Binding the ribonuclease VapC with a helical minibinder

The binder covers a patch of bacterial VapC where helices and the loops beside them expose phenylalanines, leucines and alanines among charged side chains. It has 81 residues and meets this surface with its first and third helices.

Target sequence: MTAVDTNILLDLFGADARFGSRSKEGVRNSLAKGRLVACEVVWAEVAGFFASPAAAREAMGRLGVEFEAVDLETALTASAAWKTYRDRGGRRERVVADFLIGAHALHQADRLLTRDRGFYRTYFSRLKVIDPVRE

Starting binder: GDDDEAARRALARRIEEQMENILQALIRESDGDPEMLEVVRQAKEAFAEFKRRASTMSAEEQRQFWDAFQRATIPYLIDLR

Here is the predicted structure of the unmutated complex.
């Protein structure tokens, strides 16, 4: 089971000139391994690309991305990671949403598909991270 | 106002850029497939129409055009088979 980050889905739906093909391949490979899931943070961010919520729901459904809500343990893990980031002098560029995505993948999936490899490996060291652009 | 006009032009530029990205991806993936070539032809016509009309479209009209374009193209863009 693979959790997918916002940047991968936007690469695909927006046909990003640099990353679109690689992110599409990453999604294809993830679906060959099992379910592809995204938490409410990813769904909310991706939906902003579409003209309506109905369009987002249809596109995510056609692609095969399942909604999987953040649970309490995930939320508490995200808070702990976010505190570590701030304690290390982390800048305001990272918000709690990024930590929810990482914690969700750690507790509720087997791996995370993302282009933000360095961040997730730093704050979720036991999380398996797949970066389709680097692999 | 001037702010509304600037926002309307900014939206048109973003939509045009996204339509172009999608069109180029569909062209790359068409590989001589007649169904894909017809989708590409229709997408080219829609893109040209948006470019001609965007300066006279309201923000809402632009979003409606964008919605129709996404609905027509995204199924082919995200086809993993």
């Amino acid at each position: 089971m693979t959790a997918v980050d916002t940047n991968i889905l936007l690469d695909l739906f927006g046909a990003d000139a640099r990353f679109g093909s690689r992110s599409k391949e990453g999604v294809r490979n993830s679906l060959a391994k099992g379910r592809l899931v995204a938490c409410e943070v990813v769904w909310a961010e991706v939906a902003g690309f579409f003209a309506s919520p109905a369009a987002a729901r249809e596109a995510m459904g056609r692609l095969g991305v399942e909604f999987e809500a953040v649970d309490l343990e995930t939320a508490l893990t995200a808070s702990a990671a976010w505190k570590t980031y701030r304690d290390r002098g982390g800048r305001r560029e990272r918000v709690v949403a990024d930590f929810l995505i990482g914690a969700h993948a750690l507790h509720q999936a087997d791996r995370l598909l993302t282009r933000d490899r360095g961040f997730y490996r730093t704050y979720f060291s036991r999380l398996k991270v797949i970066d389709p652009v680097r692999e | 106002g001037d702010d509304d006009e600037a926002a309307r032009r900014a939206l048109a530029r973003r939509i045009e850029e996204q339509m172009e990205n999608i069109l180029q991806a569909l062209i790359r993936e068409s590989d001589g497939d007649p169904e894909m070539l017809e989708v590409v032809r229709q997408a080219k016509e829609a893109f040209a129409e948006f470019k001609r009309r965007a300066s006279t479209m309201s923000a809402e009209e632009q979003r409606q055009f964008w919605d129709a374009f996404q609905r027509a193209t995204i199924p082919y863009l995200i086809d993993l088979r």

Every structure here, and every gain, loss or lack of change in binding, is computed rather than measured. Each mutant is built from the best design so far, called the reference, and compared with it. All mutations are in the binder.

1. Does R71F weaken binding? Yes, it is predicted to. In helix 3, the binder's R71 forms a salt bridge with target E58, whereas the uncharged phenylalanine finds no lasting partner. That is the visible difference, though it does not establish the cause. The starting design remains the reference.

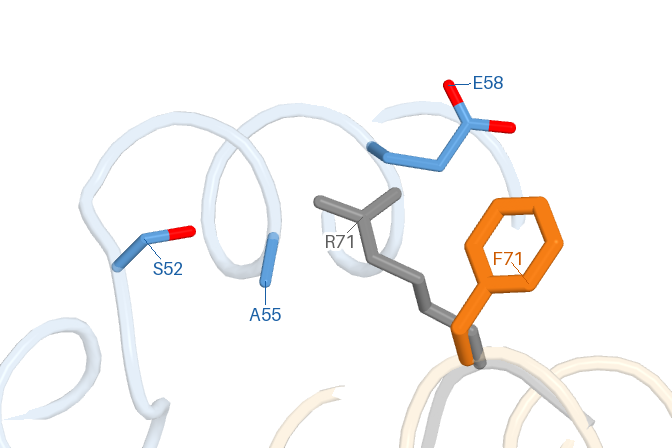
R71F near target S52, A55 and E58, with the old side chain in gray, the new one in orange and target residues in blue. Throughout, dashed lines are the polar contacts of just the one model drawn; the text goes by what most predictions agree on, which may be fewer bonds.

2. How does binding shift, if at all, with E29D? It shows no real shift in the prediction. Aspartate is shorter than glutamate but keeps the negative charge, and it still forms the salt bridge from helix 1 to target K24. The reference stands.

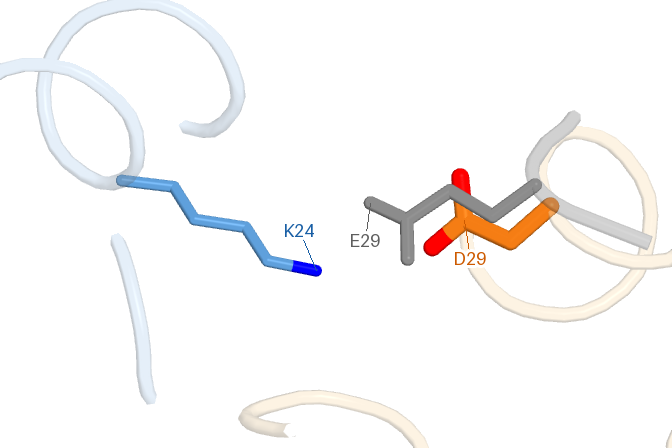
E29D with target K24.

3. Is binding enhanced by I78W? No, it is predicted to be diminished. At the end of helix 3, the binder's I78 nestles against target L12, F13, R62 and L63. Tryptophan leaves all four and rests on target K24, probably because it is too bulky for the site. Binder D79 gains a salt bridge to target R62, but binder L77 loses target A15 and binder L80 loses its backbone hydrogen bond to target R28. Isoleucine stays.

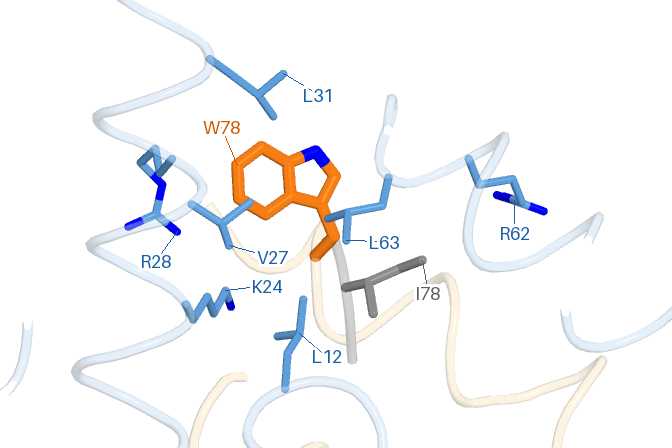
I78W among target L12, K24, V27, R28, L31, R62 and L63.

4. Were the binder to carry Q18P, how would it fare? Better than the reference, by prediction. Both side chains lie against target F49 from helix 1, and with proline the binder's W66 also hydrogen-bonds to the F49 backbone and touches target A51. Proline often disrupts helices, but here its compact nonpolar ring may suit the aromatic surface and let helix 3 settle beside it. This mutant becomes the reference.

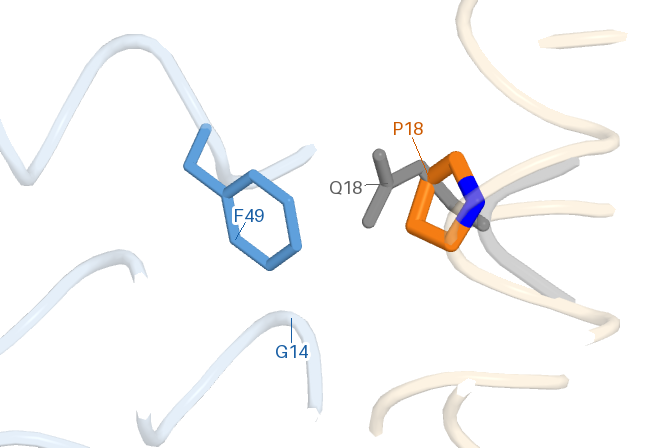
Q18P beside target G14 and F49.

5. What is the expected effect of L77K? It is expected to diminish binding greatly. The binder's L77, in helix 3, touches target F13 and A15 and makes a backbone hydrogen bond to target K24. Lysine keeps the bond and A15, but loses F13 and brings a positive charge close to K24, so repulsion is a likely cause. Binder W66 also loses target A51, and binder I74 loses target F13. Leucine is kept.

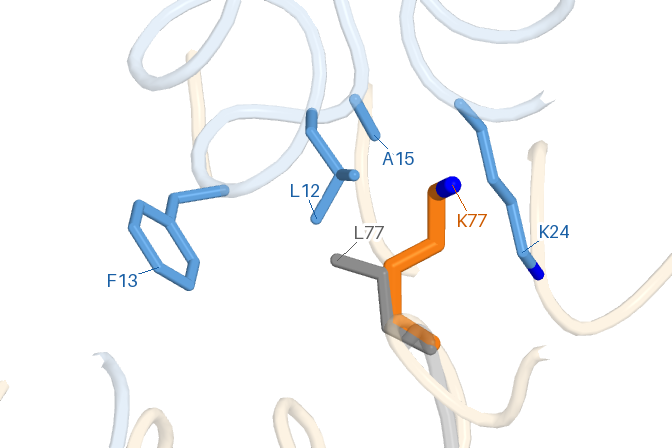
L77K with target L12, F13, A15 and K24.

6. How is binding with L77V best characterised? As essentially unchanged in the model. Valine gives up target A15 but retains target F13 and the backbone bond to target K24, while binder I74 again loses F13. A smaller aliphatic side chain appears sufficient, but with no gain the reference keeps L77.

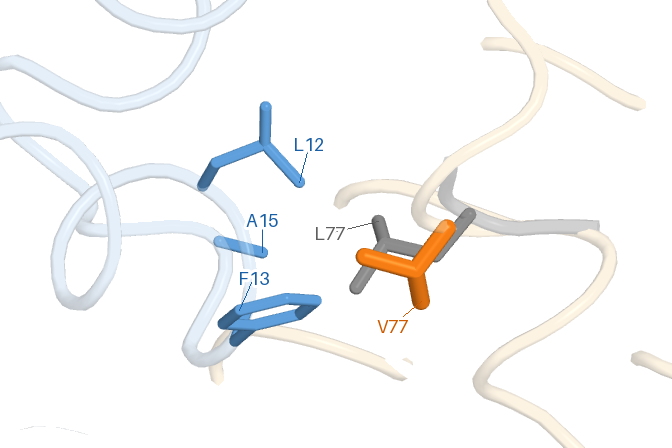
L77V with target L12, F13 and A15.

7. Does R53G weaken binding? No, predicted binding looks unaffected. This position lies in helix 2, where neither arginine nor glycine has a steady contact with the target. The mutation is not adopted.

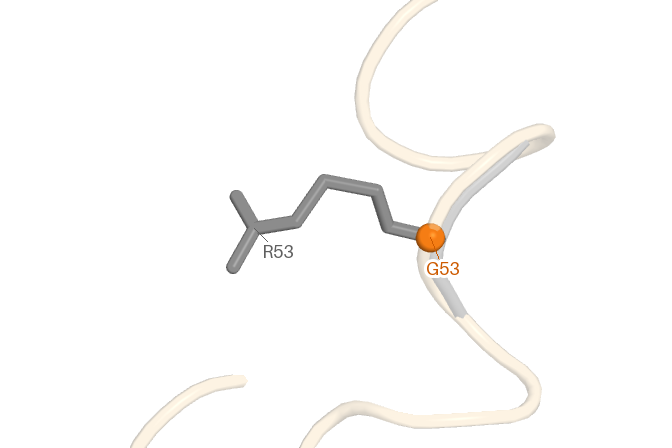
R53G, with no target residue close enough to be drawn.

8. Which way, if any, does D67F shift binding? Downward, according to the prediction. The binder's D67, in helix 3, rests on target A51, and phenylalanine touches both that residue and target A55. The added nonpolar contact does not explain the decline, and it shows that covering more surface need not help. Aspartate remains.

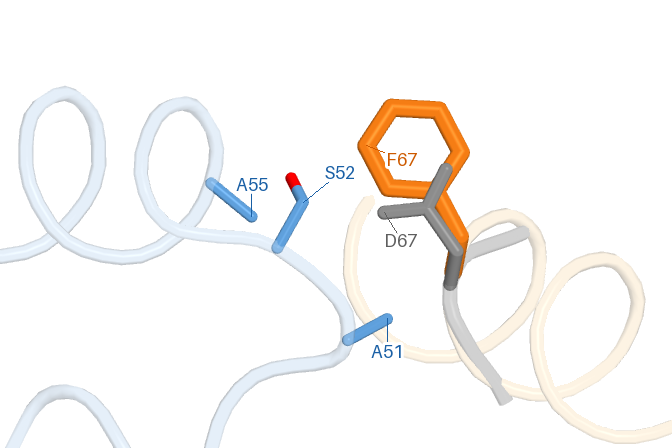
D67F near target A51, S52 and A55.

9. Does I74Y enhance binding? No, computed binding is essentially unaltered. In helix 3, the binder's isoleucine lies against target F13, while tyrosine meets target A59 instead. Elsewhere, binder N21, L77 and L80 lose target A15, F13 and L63, respectively. The interface seems able to rearrange around the larger ring without benefiting from it, so I74 stays.

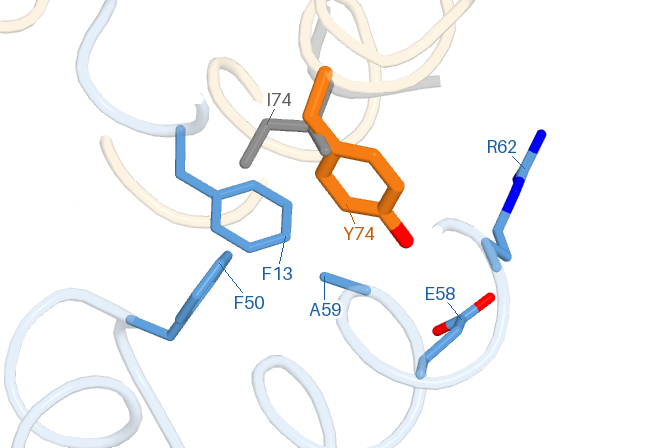
I74Y among target F13, F50, E58, A59 and R62.

10. How would a binder carrying P18G fare? Far worse than the reference, the model predicts. Glycine has no side chain to lay against target F49. Binder W66 loses its hydrogen bond to the F49 backbone and its contact with target A51, and binder L77 loses target F13, although binder I78 picks up target A59. Since glutamine and proline both reach F49, the missing contact is a plausible cause, perhaps compounded by glycine's flexibility. Proline is retained.

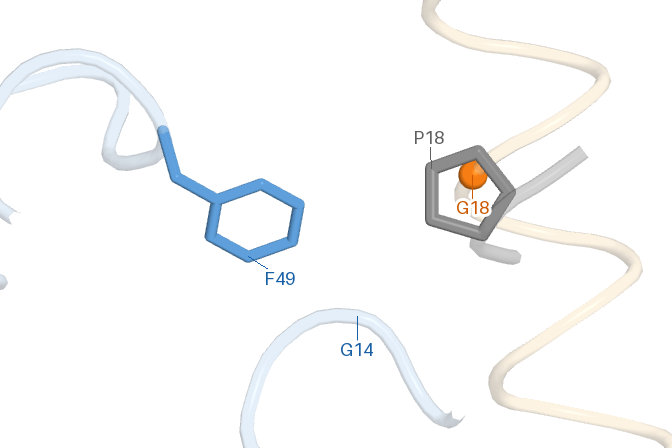
P18G beside target G14 and F49.

11. What effect is expected from L77F? Diminished binding is expected. Like leucine, phenylalanine touches target F13 and A15 and keeps the backbone bond to target K24. Binder L80 gains target V27, but binder I78 loses target L63 and binder I74 loses target F13. That last loss also occurs with the tolerated valine, so a likelier explanation is that the large ring displaces the end of helix 3. The reference is unchanged.

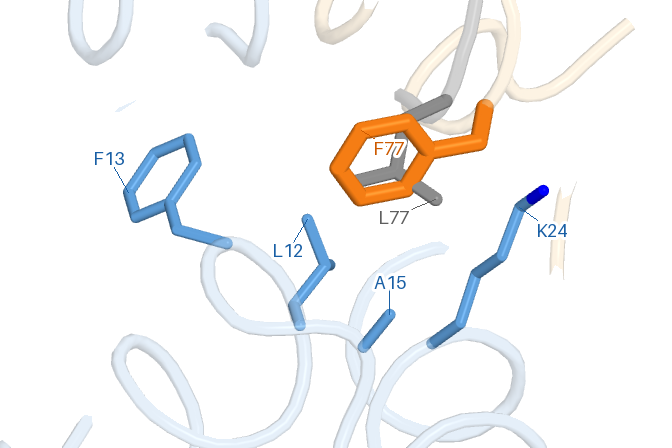
L77F with target L12, F13, A15 and K24.

12. How can the outcome of R71K be described? As unchanged binding, in the prediction. Lysine keeps the positive charge but loses the salt bridge to target E58 and makes no other lasting contact. The bridge therefore looks dispensable, and its loss alone is unlikely to account for the earlier R71F result. Arginine stays.

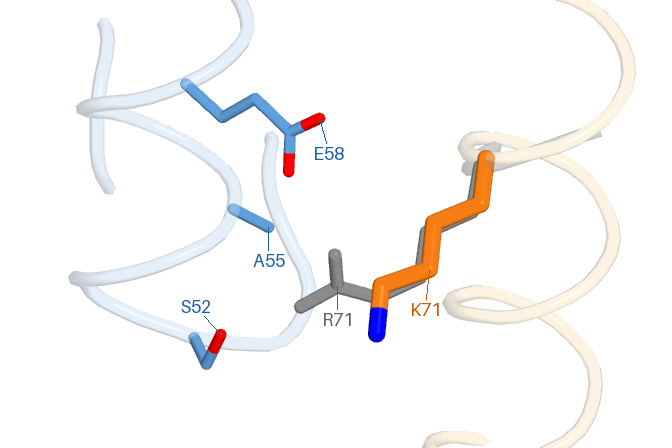
R71K near target S52, A55 and E58.

13. Does D4E weaken binding? No, modelled binding looks unaffected. One acidic residue replaces another early in helix 1, and neither engages the target. The reference keeps D4.

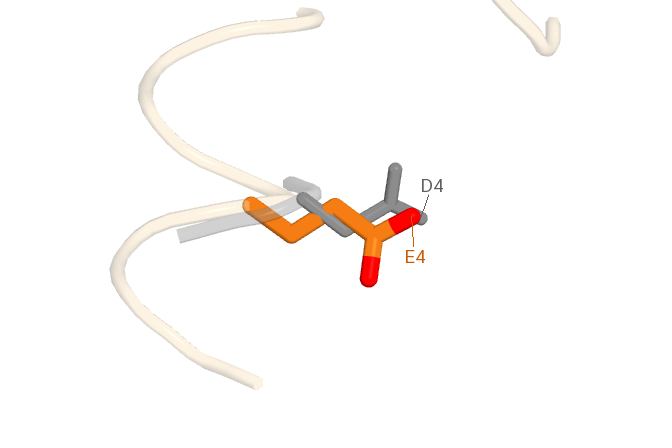
D4E, with no target residue near enough to be drawn.

14. How, if at all, does binding shift with I78T? It is predicted to shift upward. Threonine keeps isoleucine's contacts with target F13, R62 and L63, and trades target L12 for A59. Binder D67 and R71 now hydrogen-bond to target S52, with R71 giving up its salt bridge to target E58. Binder I74 gains target A55, and both it and binder L77 lose target F13. Threonine is branched like isoleucine but smaller and more polar, which may let helix 3 seat differently in a site that tryptophan vacates. Q18P/I78T becomes the reference.

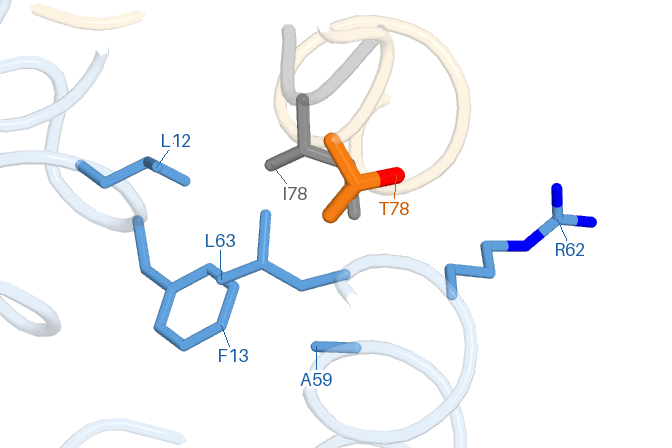
I78T among target L12, F13, A59, R62 and L63.

15. Is binding enhanced by R71F in this new reference? No, it is essentially unaltered in the model. Arginine's hydrogen bond to target S52 gives way to a ring lying on target A54, A55 and E58, and binder L80 gains side-chain contact with target R28. Phenylalanine now finds a surface that it misses in the starting design, which may be why it is tolerated here. The reference keeps R71.

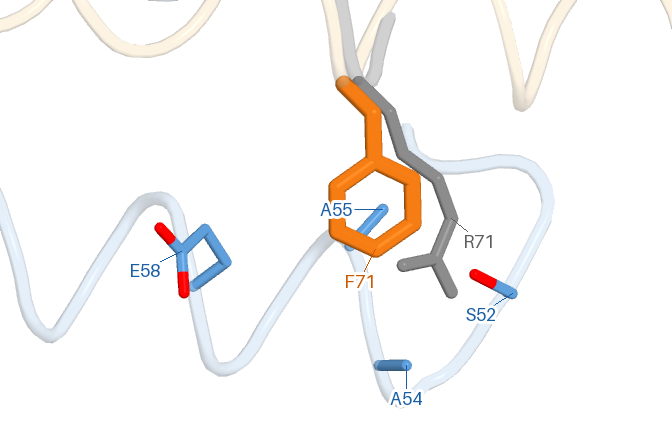
R71F with target S52, A54, A55 and E58.

16. Were the binder to carry R71W, how would it compare? It is predicted to be on par with the reference. Tryptophan also exchanges the bond to target S52 for contact with target A54, A55 and E58, while binder I74 loses E58. Polar bonding and aromatic contact seem roughly interchangeable here, and arginine remains.

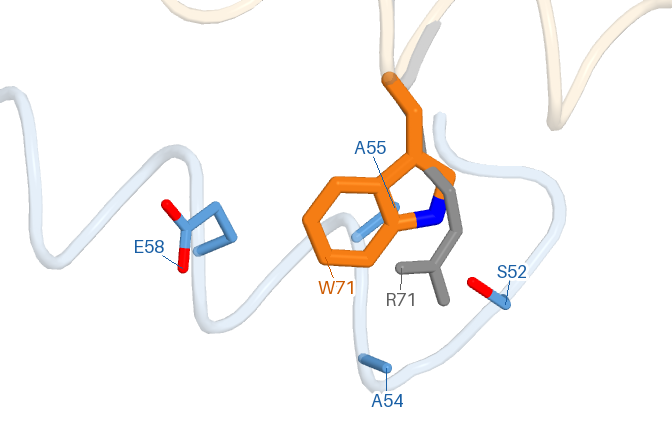
R71W with target S52, A54, A55 and E58.

17. What is E17K expected to do to binding? It is expected to have no appreciable effect. The mutation reverses a charge in helix 1, right beside binder P18, but neither side chain holds a contact with the target. It is not carried forward.

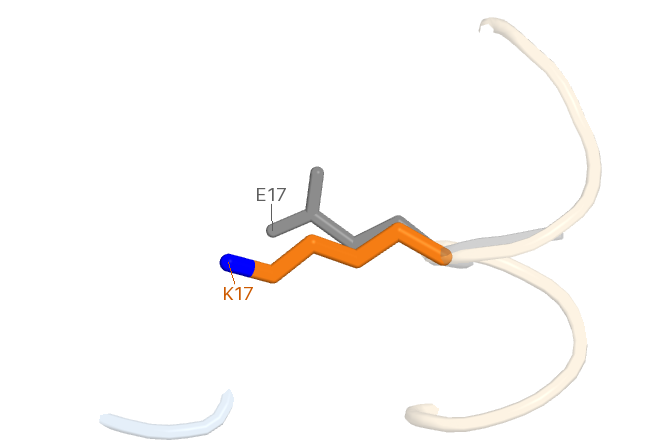
E17K, with no target residue close enough to be shown.

The best design overall is Q18P/I78T. It is predicted to bind far better than the starting design, and its interface is modelled with confidence.

Final binder: GDDDEAARRALARRIEEPMENILQALIRESDGDPEMLEVVRQAKEAFAEFKRRASTMSAEEQRQFWDAFQRATIPYLTDLR

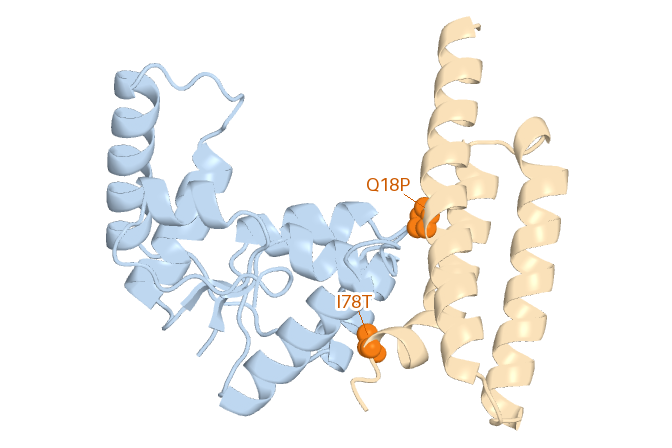
The whole final complex, with the target in pale blue, the binder in pale orange and the side chains that differ from the start as orange spheres.

The predictions favor a binder that holds two parts of this surface. At target F49, F50 and A51, they favor proline at binder position 18, ahead of glutamine and far ahead of glycine. Binder W66 and Q70, neither of which is varied here, add nonpolar contact and hydrogen bonds to the target backbone. Nearby, aspartate at binder position 67 is preferred to phenylalanine and bonds to target S52 in the final design.

At target F13, A59, R62 and L63, the predictions favor a small branched side chain at binder position 78, with threonine ahead of isoleucine. Position 77 suits a modest aliphatic residue, leucine or valine, and the binder's backbone at positions 77, 79 and 80 hydrogen-bonds to target K24 and R28. Position 74 accepts isoleucine or tyrosine, position 71 accepts arginine or an aromatic ring once T78 is present, and the substitutions tried at 4, 17, 29 and 53 make little difference. The predictions argue against large rings at binder positions 67, 77 and 78, and most strongly against glycine at 18 and a positive charge at 77, next to target K24.